Side-chain swaps in an antibody against the ParE toxin

The starting design is an antibody Fv that uses loops from both chains to sit against ParE, the toxin of the parDE type II toxin-antitoxin system from Betaproteobacteria.

Target: MAISTTDLLQRAIAFHLRKPGAQQPAADLSGPATAGGFDYIVLRNLGGVLAVYHVMTHSRTLKRLRRWPKAVE

Starting design: VH: QVQLVQSGAEVKKPGSSVKVSCKASGGDYSNAGISWVRQAPGQGLEYLGWIYLNFDLKKYNEKFKGRVTITADKSTSTAYMELSSLRSEDTAVYYCARTSYRKKNGGAFAYWGQGTMVTVSS VL: DVVMTQSPLSLPVTLGQPASISCRSSQSVTDGDGNTYLYWFQQRPGQSPRRLIYKGSERDSGVPDRFSGSGSGTDFTLKISRVEAEDVGVYYCMQSLQSPYTFGQGTKLEIK

Every structure here is modelled, so each binding outcome is a prediction, not a measurement. Residues are numbered sequentially along each chain.

Heavy-chain Y52 and F55 cover the target strand around P32, L57 meets target T6, and heavy-chain Y101 rests on target L29 and R44. Light-chain N35, Y37 and K55 gather around the target's L46 loop. Target D28, in a helix, touches both heavy-chain W50 and light-chain Y101. Each mutant is compared with the parent, meaning the best design so far.

Q: What is the expected outcome of light-chain Y101W?

A: Binding is likely comparable to the parent's. In CDR-L3, tryptophan packs against target D28 and hydrogen-bonds to it, as tyrosine does. Gains and losses elsewhere may cancel, and the swap is not kept.

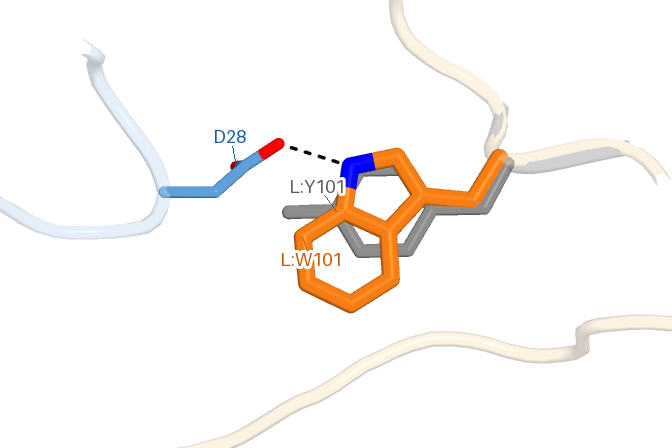
Light-chain Y101W at target D28, with the old binder laid onto the new pose, the old side chain gray, the new one orange and the target blue. The close-ups each come from a single predicted structure, whose polar contacts are dashed; the text goes by what most predictions agree on, which may be fewer bonds.

Q: Is the light-chain Y37F mutant a stronger binder?

A: No, it is predicted to be weaker. This CDR-L1 tyrosine lies against target A26 and L46 and hydrogen-bonds to the L46 backbone. Phenylalanine lacks the hydroxyl, but the mutant cannot be placed reliably, so the cause is uncertain.

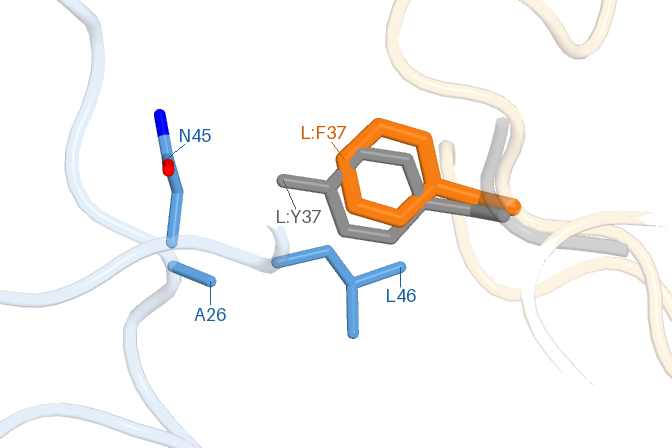
Light-chain Y37F, laid onto the parent's pose, with target A26, N45 and L46.

Q: Imagine the parent with only heavy-chain A108G. How does its affinity compare?

A: Predicted affinity is roughly unchanged. The CDR-H3 alanine only grazes target D28, and glycine makes no lasting contact, so the methyl group seems to contribute little. Alanine stays.

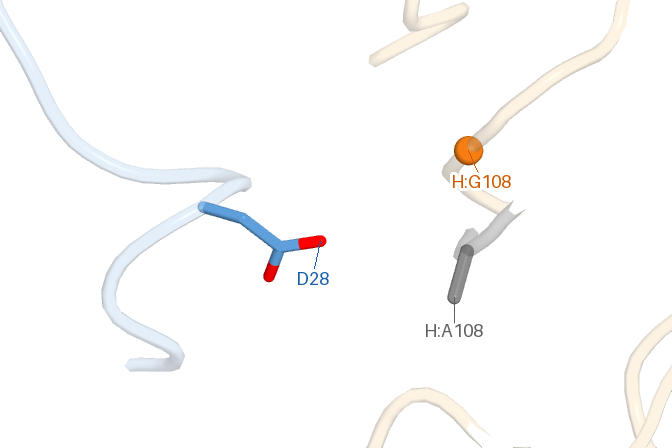
Heavy-chain A108G with target D28.

Q: Would light-chain Y37V be a step backward?

A: No, the prediction is more like standing still, and tyrosine stays. Valine keeps the packing against target L46 but gives up A26 and the hydrogen bond. Losing that bond therefore cannot by itself explain the phenylalanine result.

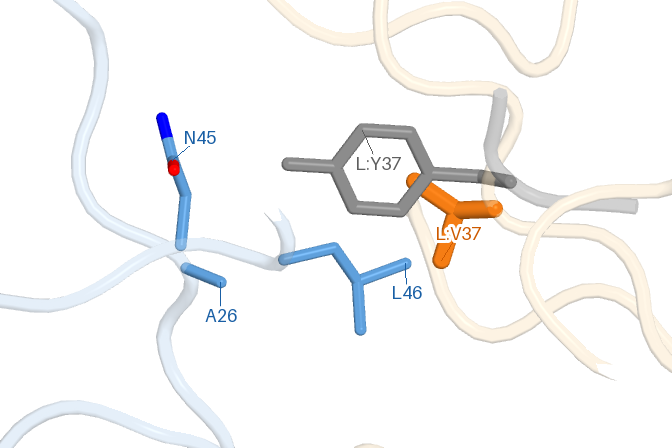
Light-chain Y37V with target A26, N45 and L46.

Q: Is light-chain Y39W likely to strengthen binding?

A: No, it is predicted to weaken it. This CDR-L1 tyrosine just brushes target L46. The larger tryptophan may crowd its neighbours, though there is no trustworthy pose to check that against.

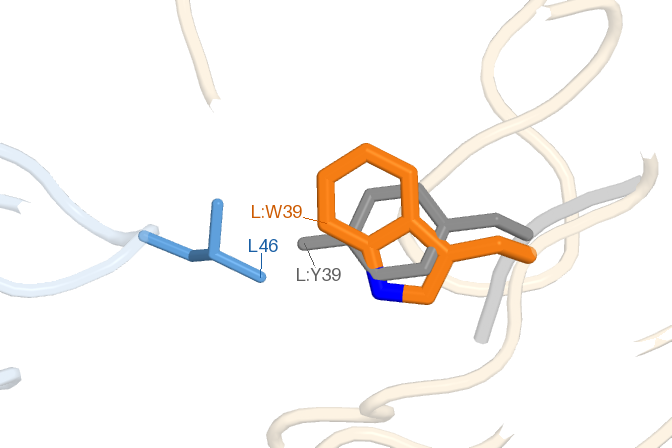
Light-chain Y39W, laid onto the parent's pose, with target L46.

Q: What should we expect from light-chain D33T?

A: Predicted binding is comparable, so aspartate stays. Both side chains rest against target Q23 from CDR-L1, suggesting that this contact does not need a negative charge.

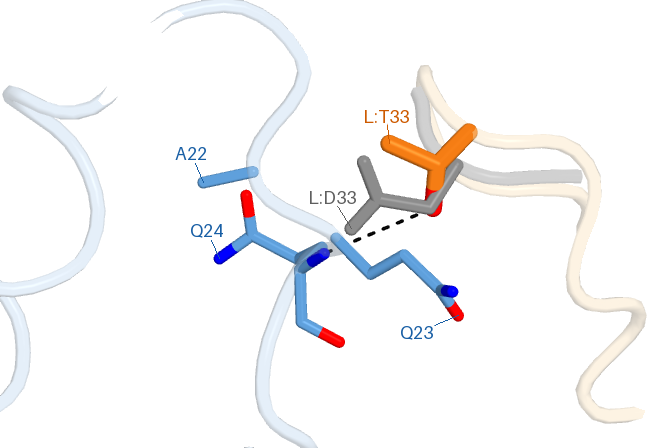
Light-chain D33T with target A22, Q23 and Q24, the old binder laid onto the new pose.

Q: Does light-chain Y101K make a stronger binder?

A: Yes, it is predicted to be stronger. Lysine still packs against target D28 but replaces tyrosine's hydrogen bond with a salt bridge. Since tryptophan made no difference here, the positive charge is the likely benefit. It comes even though heavy-chain W50 loses target D28 and heavy-chain Y52 loses target G31. This mutant becomes the parent.

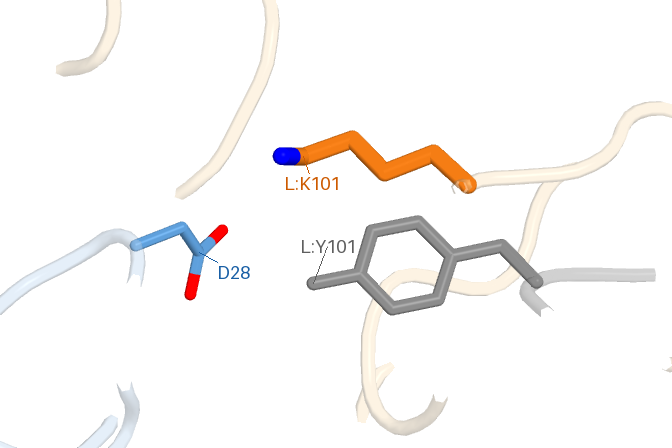
Light-chain Y101K with target D28.

Q: Suppose the only change is heavy-chain F55I. What happens to affinity?

A: Predicted affinity is lower. The CDR-H2 phenylalanine covers target P32 and A33, whereas isoleucine touches T5 and P32. A flat ring probably fits along this strand better than a branched side chain, and contacts gained elsewhere do not make up the difference.

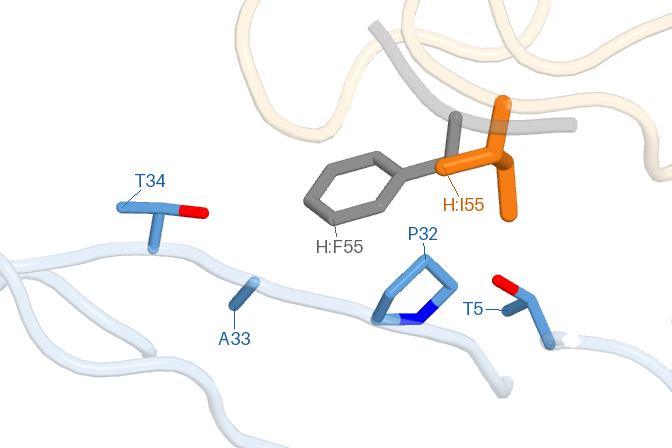
Heavy-chain F55I with target T5, P32, A33 and T34.

Q: Would heavy-chain Y101F set the binder back?

A: No, modelled binding holds level. Either ring in CDR-H3 lies against target L29 and R44, so the hydroxyl appears dispensable. The parent is unchanged.

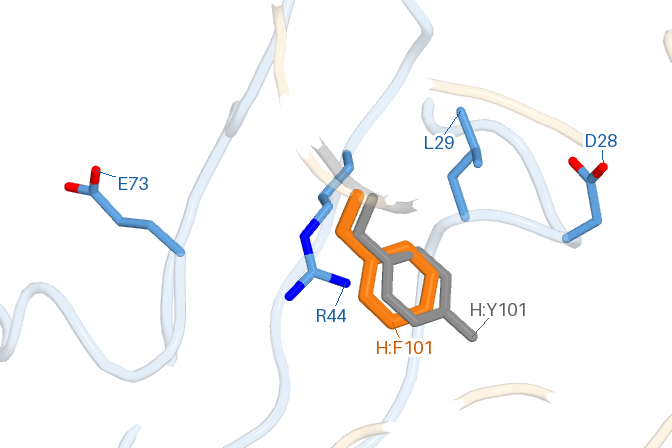
Heavy-chain Y101F with target D28, L29, R44 and E73.

Q: Is light-chain K55R likely to tighten binding?

A: No, it is expected to be neutral. Arginine repeats what this CDR-L2 lysine does, leaning on target L46 and hydrogen-bonding to its backbone. Lysine stays.

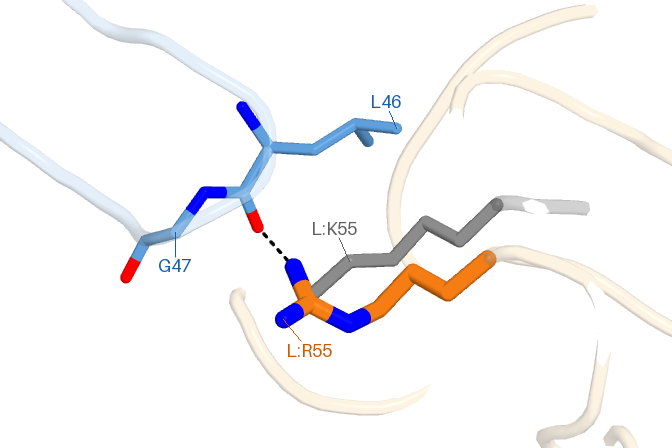
Light-chain K55R with target L46 and G47.

Q: What is the expected outcome of light-chain N35Y?

A: Predicted binding improves. In the current parent, this CDR-L1 asparagine touches only target L46, while tyrosine spreads across N45, L46 and G47. Broader coverage of the loop plausibly helps in this setting, and the swap is carried forward.

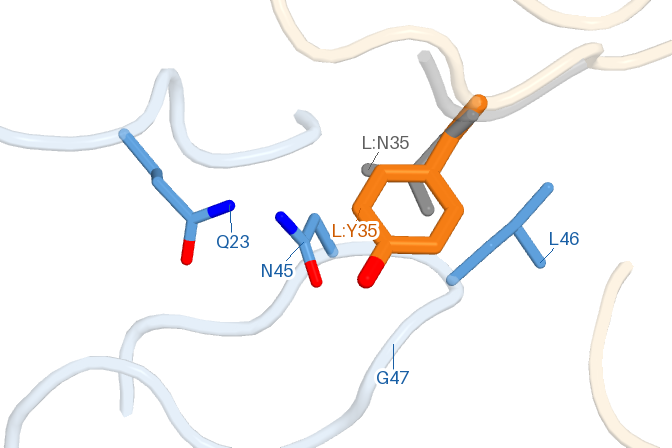
Light-chain N35Y with target Q23, N45, L46 and G47.

Q: Is the light-chain S96G mutant a stronger binder?

A: No, it is computed to be weaker. Serine and glycine both scarcely reach target D28, so the contacts do not explain the loss. Glycine might loosen CDR-L3, but that is conjecture.

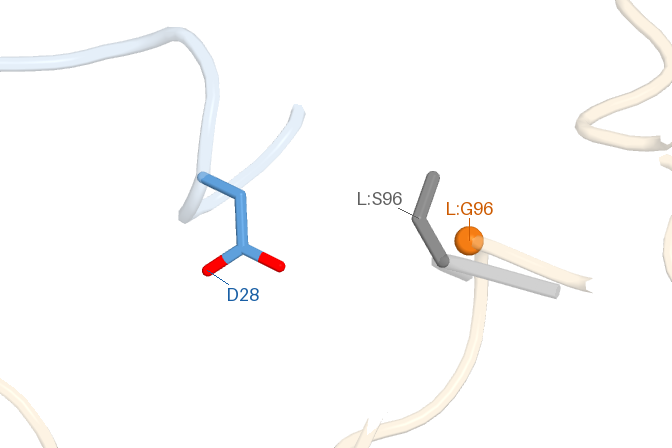
Light-chain S96G with target D28.

Q: Imagine heavy-chain Y101F in the parent that now carries light-chain Y35. How does affinity compare?

A: Expected affinity is again about the same. Packing against target L29 and R44 survives, supporting the idea that the ring does the work. Tyrosine stays.

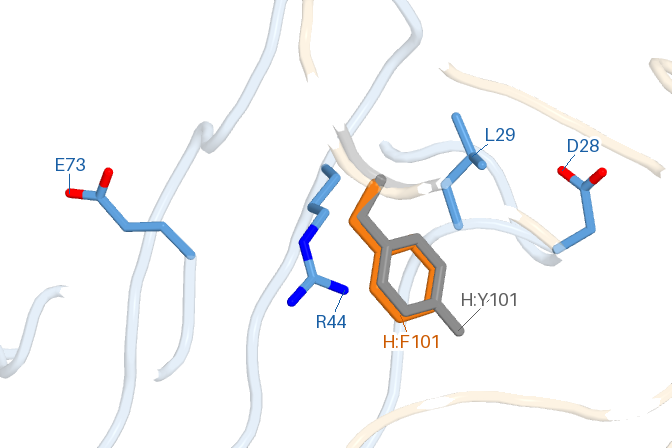
Heavy-chain Y101F with target D28, L29, R44 and E73.

Q: Would light-chain Y37F be a step backward for this parent?

A: Yes, predicted binding worsens sharply. Phenylalanine still meets target A26 and L46, but the backbone hydrogen bond disappears, the pose shifts, and heavy-chain F55 loses target T34. Because valine was tolerated in an earlier parent, the trouble may be a bulky ring left without its polar anchor.

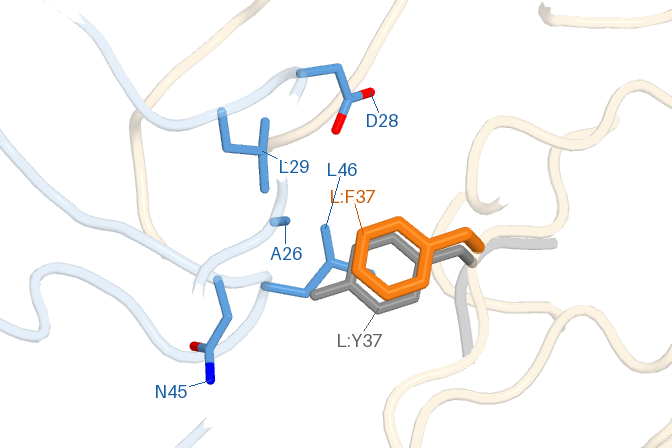
Light-chain Y37F with target A26, D28, L29, N45 and L46.

Q: Is heavy-chain G33Q likely to strengthen binding?

A: Yes, and the predicted gain is large. Glycine in CDR-H1 has no stable contact, whereas glutamine reaches out to hydrogen-bond with the backbone of target D28. That aspartate also gains a hydrogen bond from heavy-chain W50 and a salt bridge from heavy-chain K59. Glutamine seems to help a whole polar network settle, and this mutant becomes the parent.

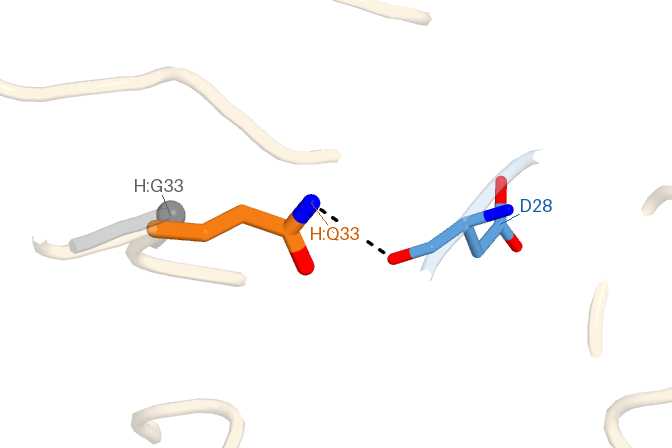
Heavy-chain G33Q with target D28.

Q: What should we expect from the reverse swap, light-chain Y35N?

A: Computed binding is comparable. Asparagine covers less of the target loop, but it touches L46 and hydrogen-bonds to the G47 backbone. Light-chain D33 also trades its bond to target Q24 for one to N45. Tyrosine's advantage apparently depends on the rest of the interface, though it stays in the parent.

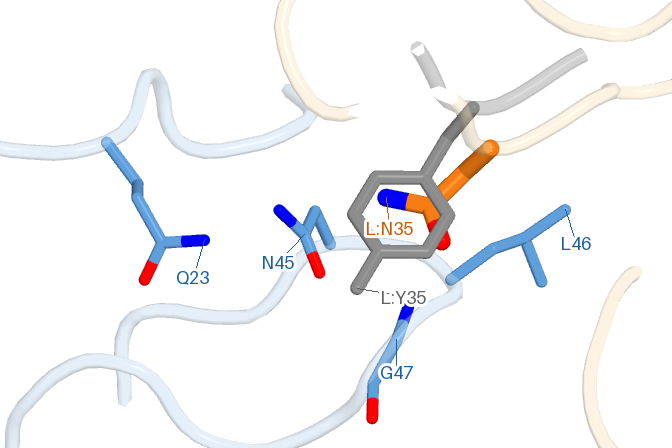
Light-chain Y35N with target Q23, N45, L46 and G47.

Q: Does light-chain D33N make a stronger binder?

A: No, it is predicted to bind about as well. Asparagine stays against target Q23 but drops the hydrogen bond to the Q24 backbone, which seems to matter little. Aspartate stays.

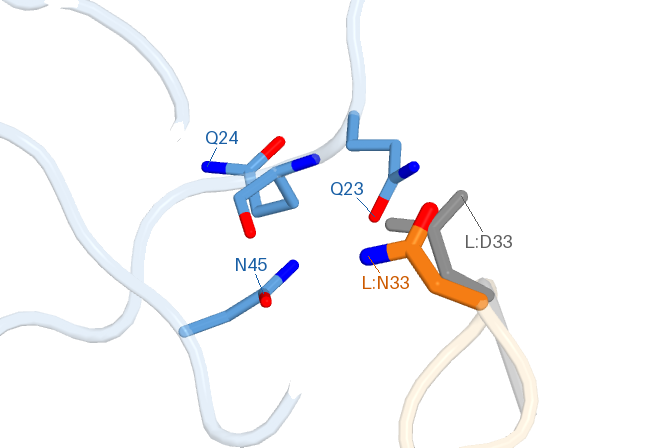
Light-chain D33N with target Q23, Q24 and N45.

The best design combines light-chain Y101K, light-chain N35Y and heavy-chain G33Q. Its interface is modelled with confidence, and it is predicted to bind far better than the start.

Final design: VH: QVQLVQSGAEVKKPGSSVKVSCKASGGDYSNAQISWVRQAPGQGLEYLGWIYLNFDLKKYNEKFKGRVTITADKSTSTAYMELSSLRSEDTAVYYCARTSYRKKNGGAFAYWGQGTMVTVSS VL: DVVMTQSPLSLPVTLGQPASISCRSSQSVTDGDGYTYLYWFQQRPGQSPRRLIYKGSERDSGVPDRFSGSGSGTDFTLKISRVEAEDVGVYYCMQSLQSPKTFGQGTKLEIK

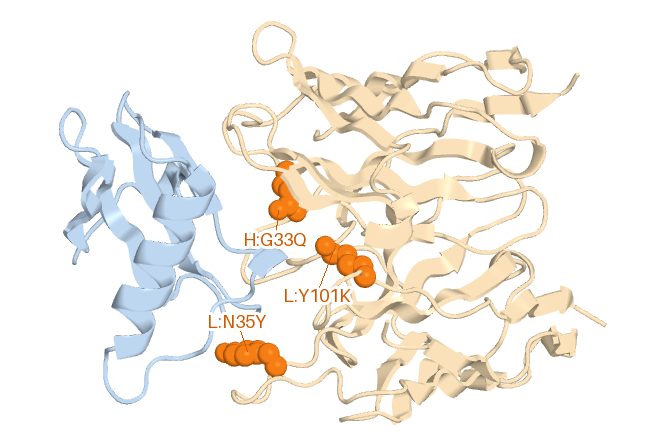
The final complex, with the target pale blue, the binder pale orange and the side chains that differ from the start as orange spheres.

The predictions chiefly favor surrounding target D28 with positive charges and hydrogen-bond partners: lysine at light-chain 101 and glutamine at heavy-chain 33, supported by heavy-chain W50 and K59. They also favor an aromatic ring at heavy-chain 55 over the target's P32 strand, and accept tyrosine or phenylalanine at heavy-chain 101 against target L29 and R44.

At the target's L46 loop, they favor keeping light-chain Y37, although valine is tolerated in the starting design. Lysine or arginine serves at light-chain 55. Tyrosine helps at light-chain 35, but asparagine matches it once heavy-chain Q33 is present. Nearby, light-chain 33 accepts other small polar side chains.

The swaps to avoid, by these predictions, are light-chain Y37F above all, then heavy-chain F55I and light-chain Y39W and S96G. The last two suggest that a residue can matter even when it hardly touches the target.